The target is release factor glutamine methyltransferase from Oscillospiraceae.

Target sequence: MTPKQALLEVKKQLEQAGVEDAAFDASCLLEYVAGKDWRWAVDTLSPEQCQQLEQLAARRAKREPLQYLLGQWPFLDFELKVGPGVLIPRSDTERLCELAAERLTDIPEPKVLDLCAGSGCVGLGIRSLVPTAQVTCLEKSPLALEYLTHNCAHALGEQGANPVEGDVFQFQTQLQPQQWDCIVSNPPYISAQEMKELEPELAFEPEMALEAEEQGLAFYQHIIPAYRFSLKPGGWMTVEIGYQQGNSVADLFVRAGYEQVQVHPDLAGLDRVVMARRPLEVEQAVEKISGK

Starting minibinder sequence: MKVIVNDPRVKVTVKRLRAEDGRPIYVLTVRYYSNKGELREERVIRAPQDAPEEDLEEALADNISIVRGRASRFKYKVKVRR

Modelled complex:
């Protein structure tokens, strides 16, 4: 079988299975099996290459995510190890990293807390954009923590972040006041109703990384007020959202006493990031109140 | 050979070289730059100089999608002229 014949057969199989970009996925599987120059490297695939390709194509046709088949996926300018048990990094999440990093350029060694870190893409993404950042990545899932620990050690060619096991709903009790220059999160935010409408590939990803109580708002309702004390005055909290959650999450920031609340779109123009600043005058305001 | 891409942050360079076995090849380097002009990612494609233009266009489009760190969410228009 020639590489071109193999491409066309895998493409057809994946199209019949409903895979949206079957040609790209087929190319990725061929590169995985036969190398970067697979179109021209050989006249025919070996029997072992054909067998491996058939097995991978069959799994993809059952809608197992391409990224789990490949075992790694690019994010910003580095690659992350991924697999069953961890949320696959989304390109839309790169915007979260860029926006958070913009607030850190004038801080010499900023301390960054990444909540619900998953693979570590957000925390490591900020470290890649701000090489002096001291990043801590919090993750609850033991399976995701294995990927997180690996990626923190290897993705940037050095120890890029510090992985910590913990539950975001309790971890704030272990923190100090004014500890962090930046708090960032891509938490679960999909409602139970929205879970019914997801693409088949999402059934292979962990439900705990996707679904949130309170119509998808439970993590924001906790993170925004509960972690504010540990953010330094003038520091920013930056979160990824679902595209319909902009107003609701912005309101949570306002009610928790943050200022300069902003909603930012992704490349498609859909709301994706909400960010807000802890006021500079919080300590002065507290002293004034307590002096009564 | 001239390569045209519909994204100004993507640069493709072409070199005419010989492989170790003496065959004439193109070495196509796909580079993705940030808005600040910093190199984010690059990939190298080695293709025969007699490869059909359509096959070169497909290989370039796939590698552009990879350097952007994405499943093919954006459709890239790639033209190759000898």
């Amino acid at each position: 079988m020639t590489p071109k014949q193999a491409l066309l057969e895998v493409k057809k199989q994946l199209e019949q299975a409903g895979v949206e970009d079957a040609a790209f996925d087929a190319s990725c599987l061929l590169e995985y099996v036969a190398g970067k120059d697979w179109r021209w490297a050989v006249d025919t695939l070996s029997p072992e290459q054909c067998q491996q390709l058939e097995q991978l194509a069959a799994r993809r046709a059952k809608r197992e995510p391409l990224q789990y088949l490949l075992g790694q996926w690019p994010f910003l300018d580095f690659e992350l190890k991924v697999g069953p048990g961890v949320l696959i990094p989304r390109s839309d999440t790169e915007r979260l990293c860029e926006l958070a990093a913009e607030r850190l350029t004038d801080i010499p060694e900023p301390k960054v807390l990444d909540l619900c870190a998953g693979s570590g893409c957000v925390g490591l993404g900020i470290r890649s954009l701000v090489p002096t950042a001291q990043v801590t990545c919090l993750e609850k899932s033991p399976l995701a923590l294995e990927y997180l620990t690996h990626n923190c050690a290897h993705a940037l060619g050095e120890q890029g972040a510090n992985p910590v096991e913990g539950d975001v709903f309790q971890f704030q009790t272990q923190l100090q006041p004014q500890q962090w220059d930046c708090i960032v999160s891509n938490p679960p935010y999909i409602s139970a109703q929205e879970m019914k409408e997801l693409e088949p590939e999402l059934a292979f990803e962990p439900e705990m990384a996707l679904e949130a109580e309170e119509q998808g708002l439970a993590f924001y309702q906790h993170i925004i007020p509960a972690y504010r004390f540990s953010l330094k005055p003038g520091g920013w909290m930056t979160v990824e959202i679902g595209y319909q959650q902009g107003n609701s999450v912005a309101d949570l920031f306002v009610r928790a006493g943050y200022e300069q609340v902003q909603v930012h779109p992704d490349l498609a123009g859909l709301d994706r990031v909400v960010m807000a600043r802890r006021p500079l005058e919080v300590e002065q305001a507290v002293e004034k109140i307590s002096g009564k | 050979m001239k390569v045209i891409v519909n994204d100004p942050r993507v640069k493709v360079t072409v070199k005419r070289l010989r492989a170790e076995d003496g065959r004439p090849i193109y070495v196509l380097t796909v580079r993705y730059y940030s808005n600040k002009g910093e190199l984010r990612e690059e990939r190298v494609i080695r293709a025969p100089q007699d490869a059909p233009e359509e096959d070169l266009e497909e290989a370039l489009a796939d590698n552009i999608s990879i350097v952007r760190g994405r499943a093919s969410r954006f459709k890239y228009k790639v033209k190759v002229r000898r």

All structures and binding effects described here are computed, not measured.

## Round 1: Arg70Glu

The binder's loop residue Arg70 only grazes the target's Phe24, Trp73, Ser91 and Leu267. Is Arg70Glu likely to hurt the interaction?

Result: No, it is predicted to help, and it is carried forward. Glu70 hydrogen-bonds to target Ser91, while binder Gly69 and Arg73 gain backbone hydrogen bonds to target Trp73 and Asp21, respectively. A better-seated loop probably outweighs the losses elsewhere, which include binder Asp55's salt bridge to target Lys4.

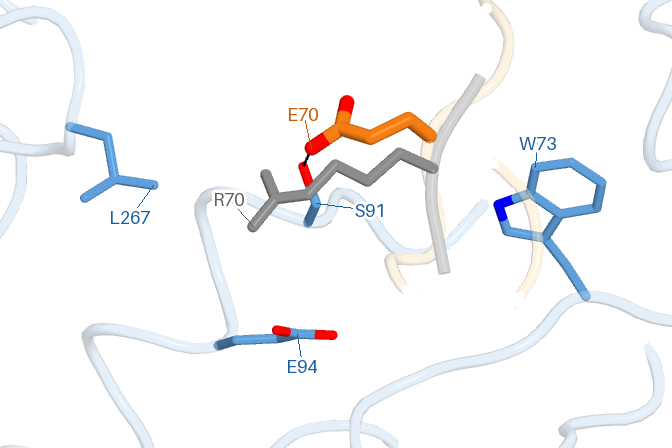
Arg70Glu, with the old side chain gray, the new one orange, and target Trp73, Ser91, Glu94 and Leu267 blue. Here and below, any dashes link polar atoms that lie close in one sampled model; the text follows the consensus of the predictions, so the two can differ.

## Round 2: Ala59Glu

Ala59, in the binder's helix, rests against target Trp40. What does Ala59Glu do to affinity?

Result: It lowers predicted affinity relative to the best design so far and is dropped. Glu59 contacts target Arg39 and hydrogen-bonds to Trp40, but binder Ile45 and Leu56 lose that tryptophan, and binder Arg46 loses its backbone bond to target Asp37. The larger, charged side chain seems to disturb a snug nonpolar cluster.

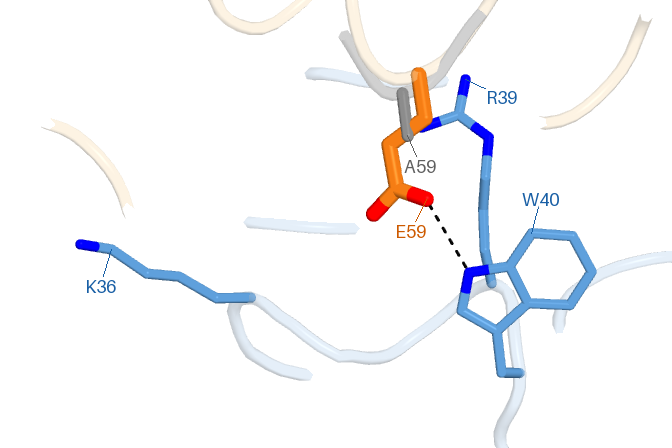
Ala59Glu beside target Lys36, Arg39 and Trp40.

## Round 3: Arg73Leu

The binder's loop residue Arg73 makes a backbone hydrogen bond to target Asp21 and lies against Ala23 and Phe24, close to the like-charged target Arg39. How would you describe the impact of Arg73Leu on binding?

Result: Negative, the prediction says, so Arg73 stays. Leu73 finds no lasting contact, and binder Asp62 and Phe74 lose their packing against target Phe24 and Glu20, respectively. Any relief from charge repulsion apparently cannot repay the lost anchoring.

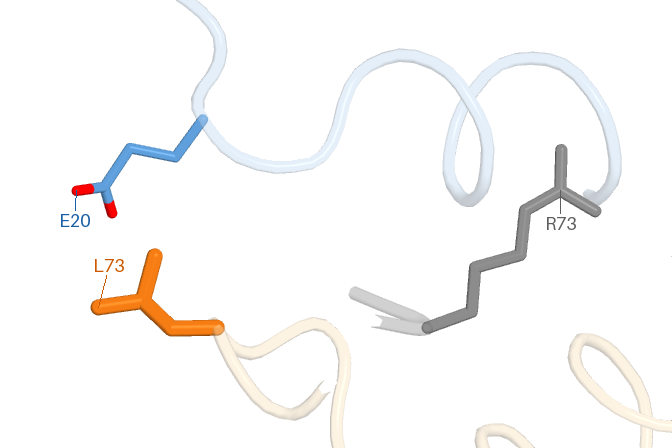
Arg73Leu near target Glu20, with the old binder overlaid on the new pose.

## Round 4: Ala47Leu + Ser72Ala

Ala47, in the binder's fourth strand, touches target Trp40, and the binder's loop residue Ser72 hydrogen-bonds to target Asp21. Is Ala47Leu + Ser72Ala likely to hurt the interaction?

Result: Yes, predicted binding is far worse, and the pair is dropped. The binder can no longer be placed reliably, so there are no new contacts to interpret. Leucine may crowd Trp40, and alanine lacks serine's hydroxyl, but neither replacement can be blamed alone.

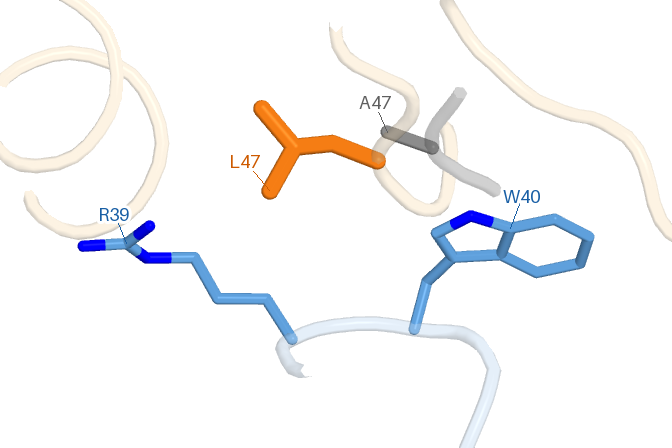
Ala47Leu with target Arg39 and Trp40.

## Round 5: Arg68Lys

Arg68, in the binder's helix, makes only glancing contact with target Ser91 and Leu267. What does Arg68Lys do to affinity?

Result: It leaves computed affinity about the same and is not kept. Lys68 has no consistent partner, suggesting a peripheral position. Binder Arg40 gains a salt bridge to target Glu94 while binder Glu70 loses its bond to Ser91, changes that may cancel.

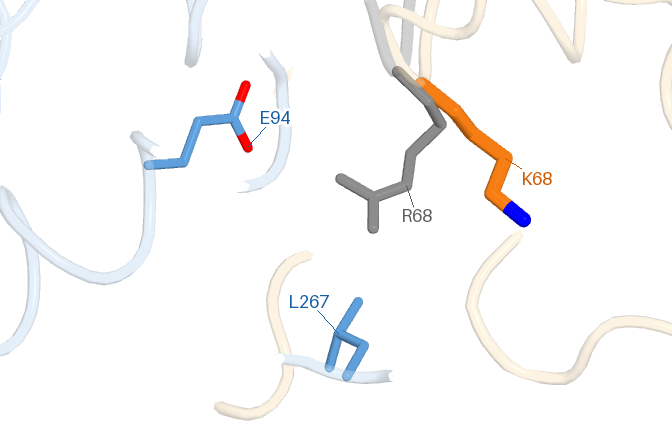
Arg68Lys near target Glu94 and Leu267.

## Round 6: Ile45Val

Ile45, in the binder's fourth strand, leans on target Trp40. How would you describe the impact of Ile45Val on binding?

Result: Negligible, as modelled, so Ile45 stays. Valine still reaches Trp40, and binder Asp55 regains its salt bridge to target Lys4. Either branched, nonpolar side chain appears sufficient.

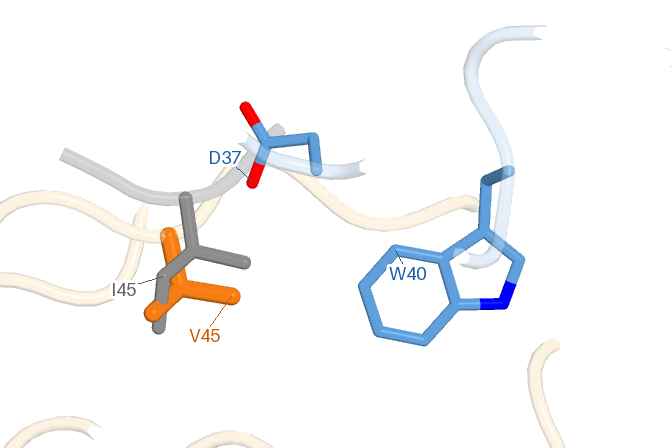
Ile45Val beside target Asp37 and Trp40.

## Round 7: Arg46Lys

Arg46, on the same binder strand, forms a backbone hydrogen bond to target Asp37. Is Arg46Lys likely to hurt the interaction?

Result: No, binding is expected to stay about the same, and Arg46 remains. Lysine makes the same bond, presumably because a main-chain contact depends little on which of these similar side chains is present.

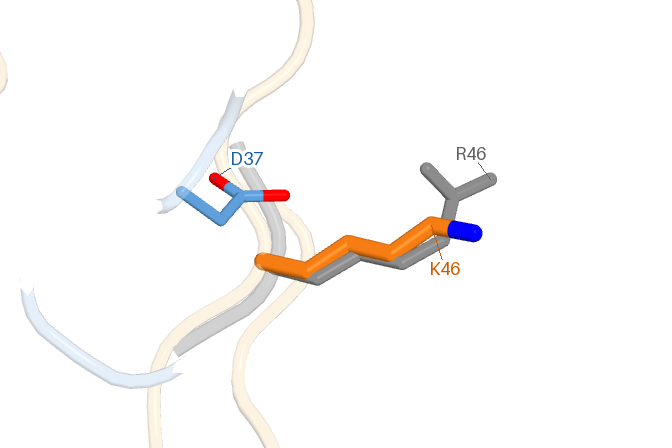
Arg46Lys with target Asp37.

## Round 8: Pro48Ala + Gly69Thr

Pro48, in the binder's fourth strand, sits against target Trp40, and the binder's loop residue Gly69 makes a backbone hydrogen bond to target Trp73. What does Pro48Ala + Gly69Thr do to affinity?

Result: It sharply lowers predicted affinity, and both replacements are discarded. No trustworthy bound arrangement emerges. Proline's rigid ring may support packing, and glycine may permit a close approach or turn that threonine resists, but this round cannot separate the two.

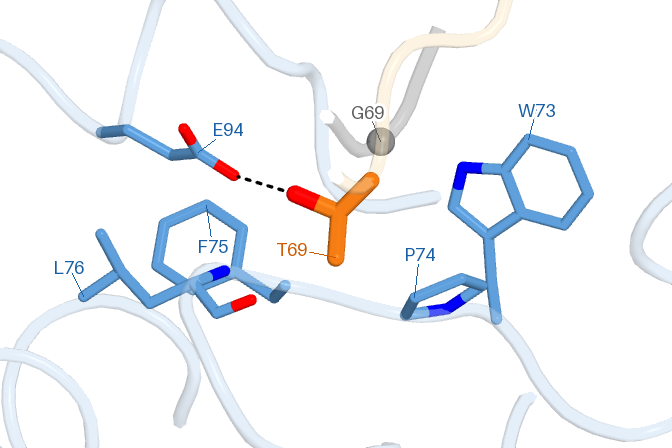
Gly69Thr with target Trp73, Pro74, Phe75, Leu76 and Glu94.

## Round 9: Ser72Leu

In the binder's loop, Ser72 hydrogen-bonds to target Asp21. How would you describe the impact of Ser72Leu on binding?

Result: Negative, by prediction, so Ser72 stays. Leucine merely brushes Asp21, and binder Phe74 loses contact with target Glu20 and Asp21. This acidic target loop probably prefers a small hydrogen-bond donor, which would also fit round 4.

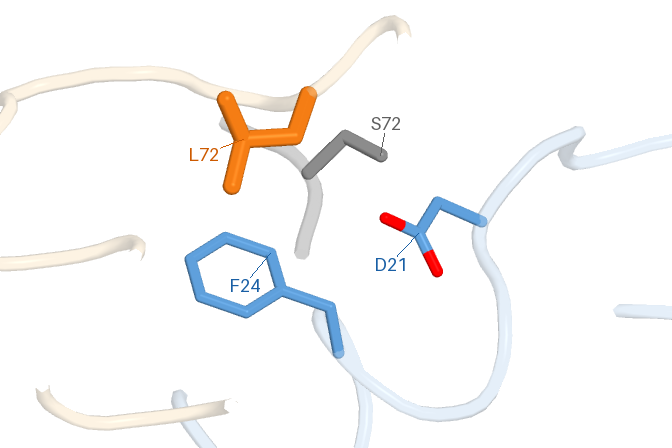
Ser72Leu beside target Asp21 and Phe24.

## Round 10: Ser65Ala + Phe74Lys

Ser65, in the binder's helix, touches target Phe24, while the binder's loop residue Phe74 lies against target Glu20 and Asp21. Is Ser65Ala + Phe74Lys likely to hurt the interaction?

Result: No, it is predicted to help greatly, and both replacements join Glu70 in the best design so far. Ala65 keeps the Phe24 contact, while Lys74 hydrogen-bonds to the backbone of Glu20 and rests on Asp21. Binder Ala59 and Ser72 also gain packing against target Arg39 and Asp21, respectively. Alanine plausibly suits the aromatic ring and lysine the acidic loop, though their separate shares are unknown.

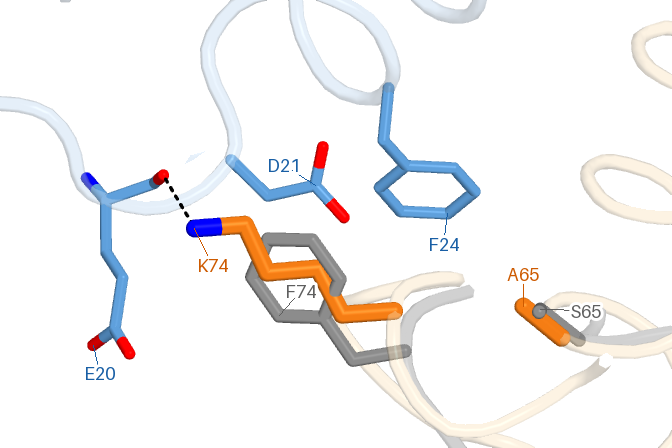
Ser65Ala + Phe74Lys with target Glu20, Asp21 and Phe24.

## Round 11: Ala51Leu

Ala51, in the loop before the binder's helix, contacts target Trp40. What does Ala51Leu do to affinity?

Result: It lowers modelled affinity and is dropped. Leu51 still touches Trp40, but binder Leu56 no longer does. As at position 59, added bulk seems to come at a neighbor's expense.

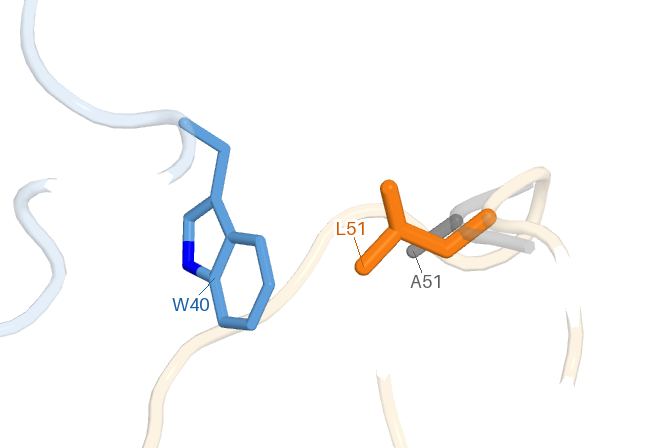
Ala51Leu beside target Trp40.

## Round 12: Glu41Arg

Glu41, in the binder's fourth strand, sits near another negative charge, target Glu79. How would you describe the impact of Glu41Arg on binding?

Result: Positive, as computed, and it is carried forward. Arg41 lies against target Pro74 and Leu76. Elsewhere, binder Arg9 loses a salt bridge to target Glu98, and binder Arg43 is no longer near the like-charged target Lys36. The gain probably comes from easing repulsion while adding packing along arginine's long side chain.

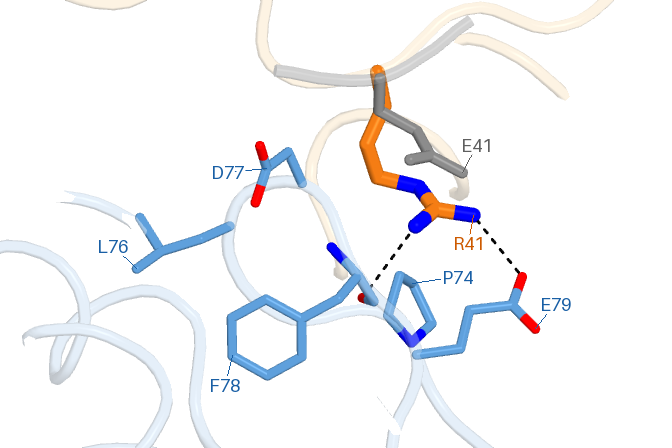
Glu41Arg with target Pro74, Leu76, Asp77, Phe78 and Glu79.

## Round 13: Arg43Val

Arg43, on the same binder strand, forms a salt bridge with target Glu31. Is Arg43Val likely to hurt the interaction?

Result: No, predicted binding is about the same, and Arg43 stays. Valine gives up the bridge and only skims target Lys36. Binder Ile66 gains contact with target Trp73, while binder Ala59 loses target Arg39. The bridge may be worth little, or the new packing may offset its loss.

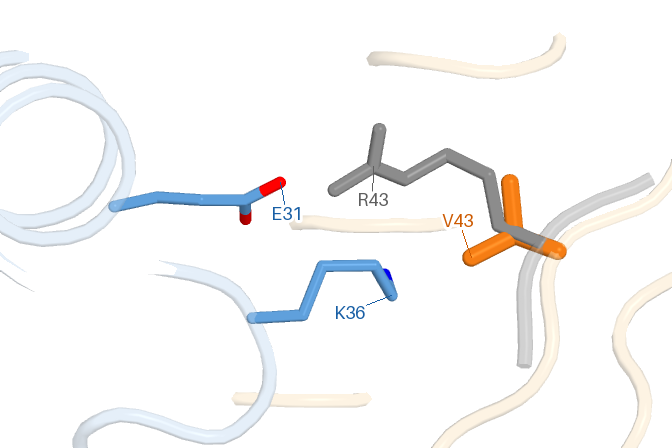
Arg43Val near target Glu31 and Lys36.

## Round 14: Tyr32Leu

Tyr32, in the binder's third strand, scarcely reaches target Glu94. What does Tyr32Leu do to affinity?

Result: It leaves expected affinity essentially unchanged and is not adopted. Leu32 makes no persistent target contact, and binder Arg40 stops touching target Leu76. Position 32 probably lies too near the interface's edge to matter much.

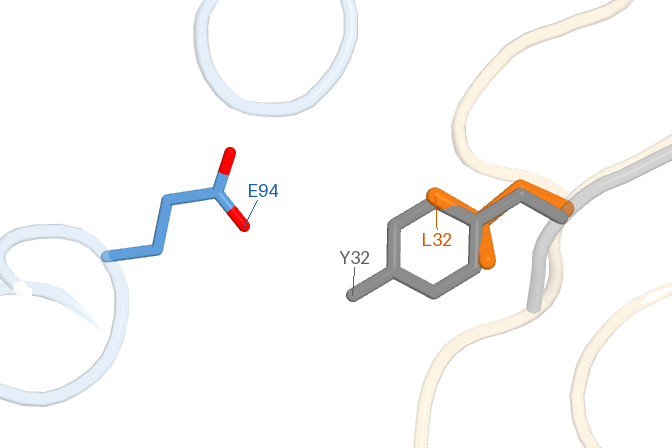
Tyr32Leu with target Glu94.

## Round 15: Arg73Ile

The binder's Arg73 still makes its backbone bond to target Asp21 and touches Ala23 and Phe24, with target Arg39 nearby. How would you describe the impact of Arg73Ile on binding?

Result: Negative, according to the prediction, so it is dropped. Ile73 keeps the Asp21 bond and Phe24 contact but loses Ala23. Binder Lys74 loses its bond to target Glu20, and binder Ser72 and Ala59 lose packing. Together with round 3, this suggests that arginine seats the loop better than shorter, branched nonpolar residues do.

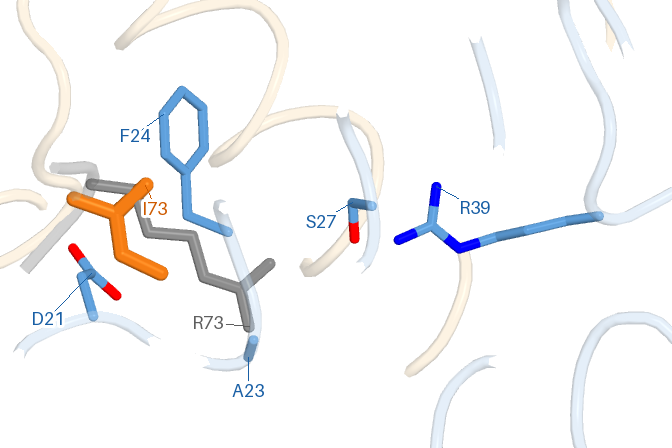
Arg73Ile with target Asp21, Ala23, Phe24, Ser27 and Arg39.

## What this target wants

The best design overall carries Glu41Arg + Ser65Ala + Arg70Glu + Phe74Lys. It is predicted to bind far better than the start, with a confidently modelled interface.

Final sequence: MKVIVNDPRVKVTVKRLRAEDGRPIYVLTVRYYSNKGELRRERVIRAPQDAPEEDLEEALADNIAIVRGEASRKKYKVKVRR

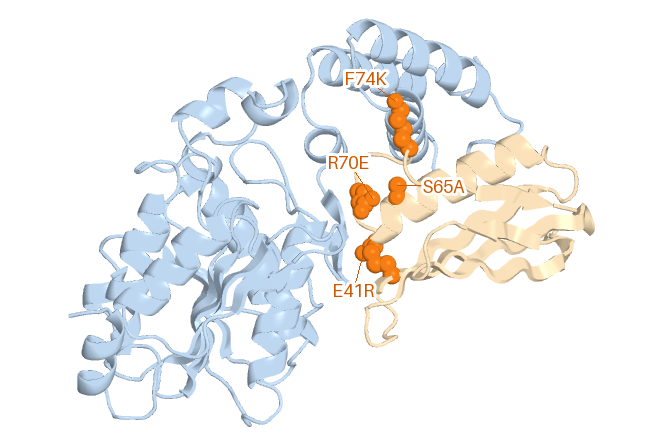
The final complex, with the target pale blue, the binder pale orange, and side chains that differ from the start as orange spheres.

The predictions favor a close nonpolar fit around target Trp40, supplied by binder Ile45, Ala47, Pro48, Ala51, Leu56 and Ala59. Valine serves at 45, but 51 and 59 do better kept small. Target Phe24 is covered by binder Ala65, Ile66, Arg73 and Asp62, the last also bonding to target Ser27 and Arg39.

Against the target's acidic Glu20 and Asp21, they favor a polar, positive binder loop: serine at 72, arginine at 73 and lysine at 74, the last tested only alongside Ala65. Nearby, binder Glu70 is preferred to arginine, and Gly69 bonds to target Trp73. Binder position 41 does better with a long, positive side chain that reaches target Pro74 and Leu76. Binder positions 32, 43, 46 and 68 tolerate the replacements tried.

The predictions argue against extra bulk around target Trp40, negative charge near target Glu79, branched nonpolar residues at binder positions 72 and 73, and the binder pairs Ala47Leu + Ser72Ala and Pro48Ala + Gly69Thr.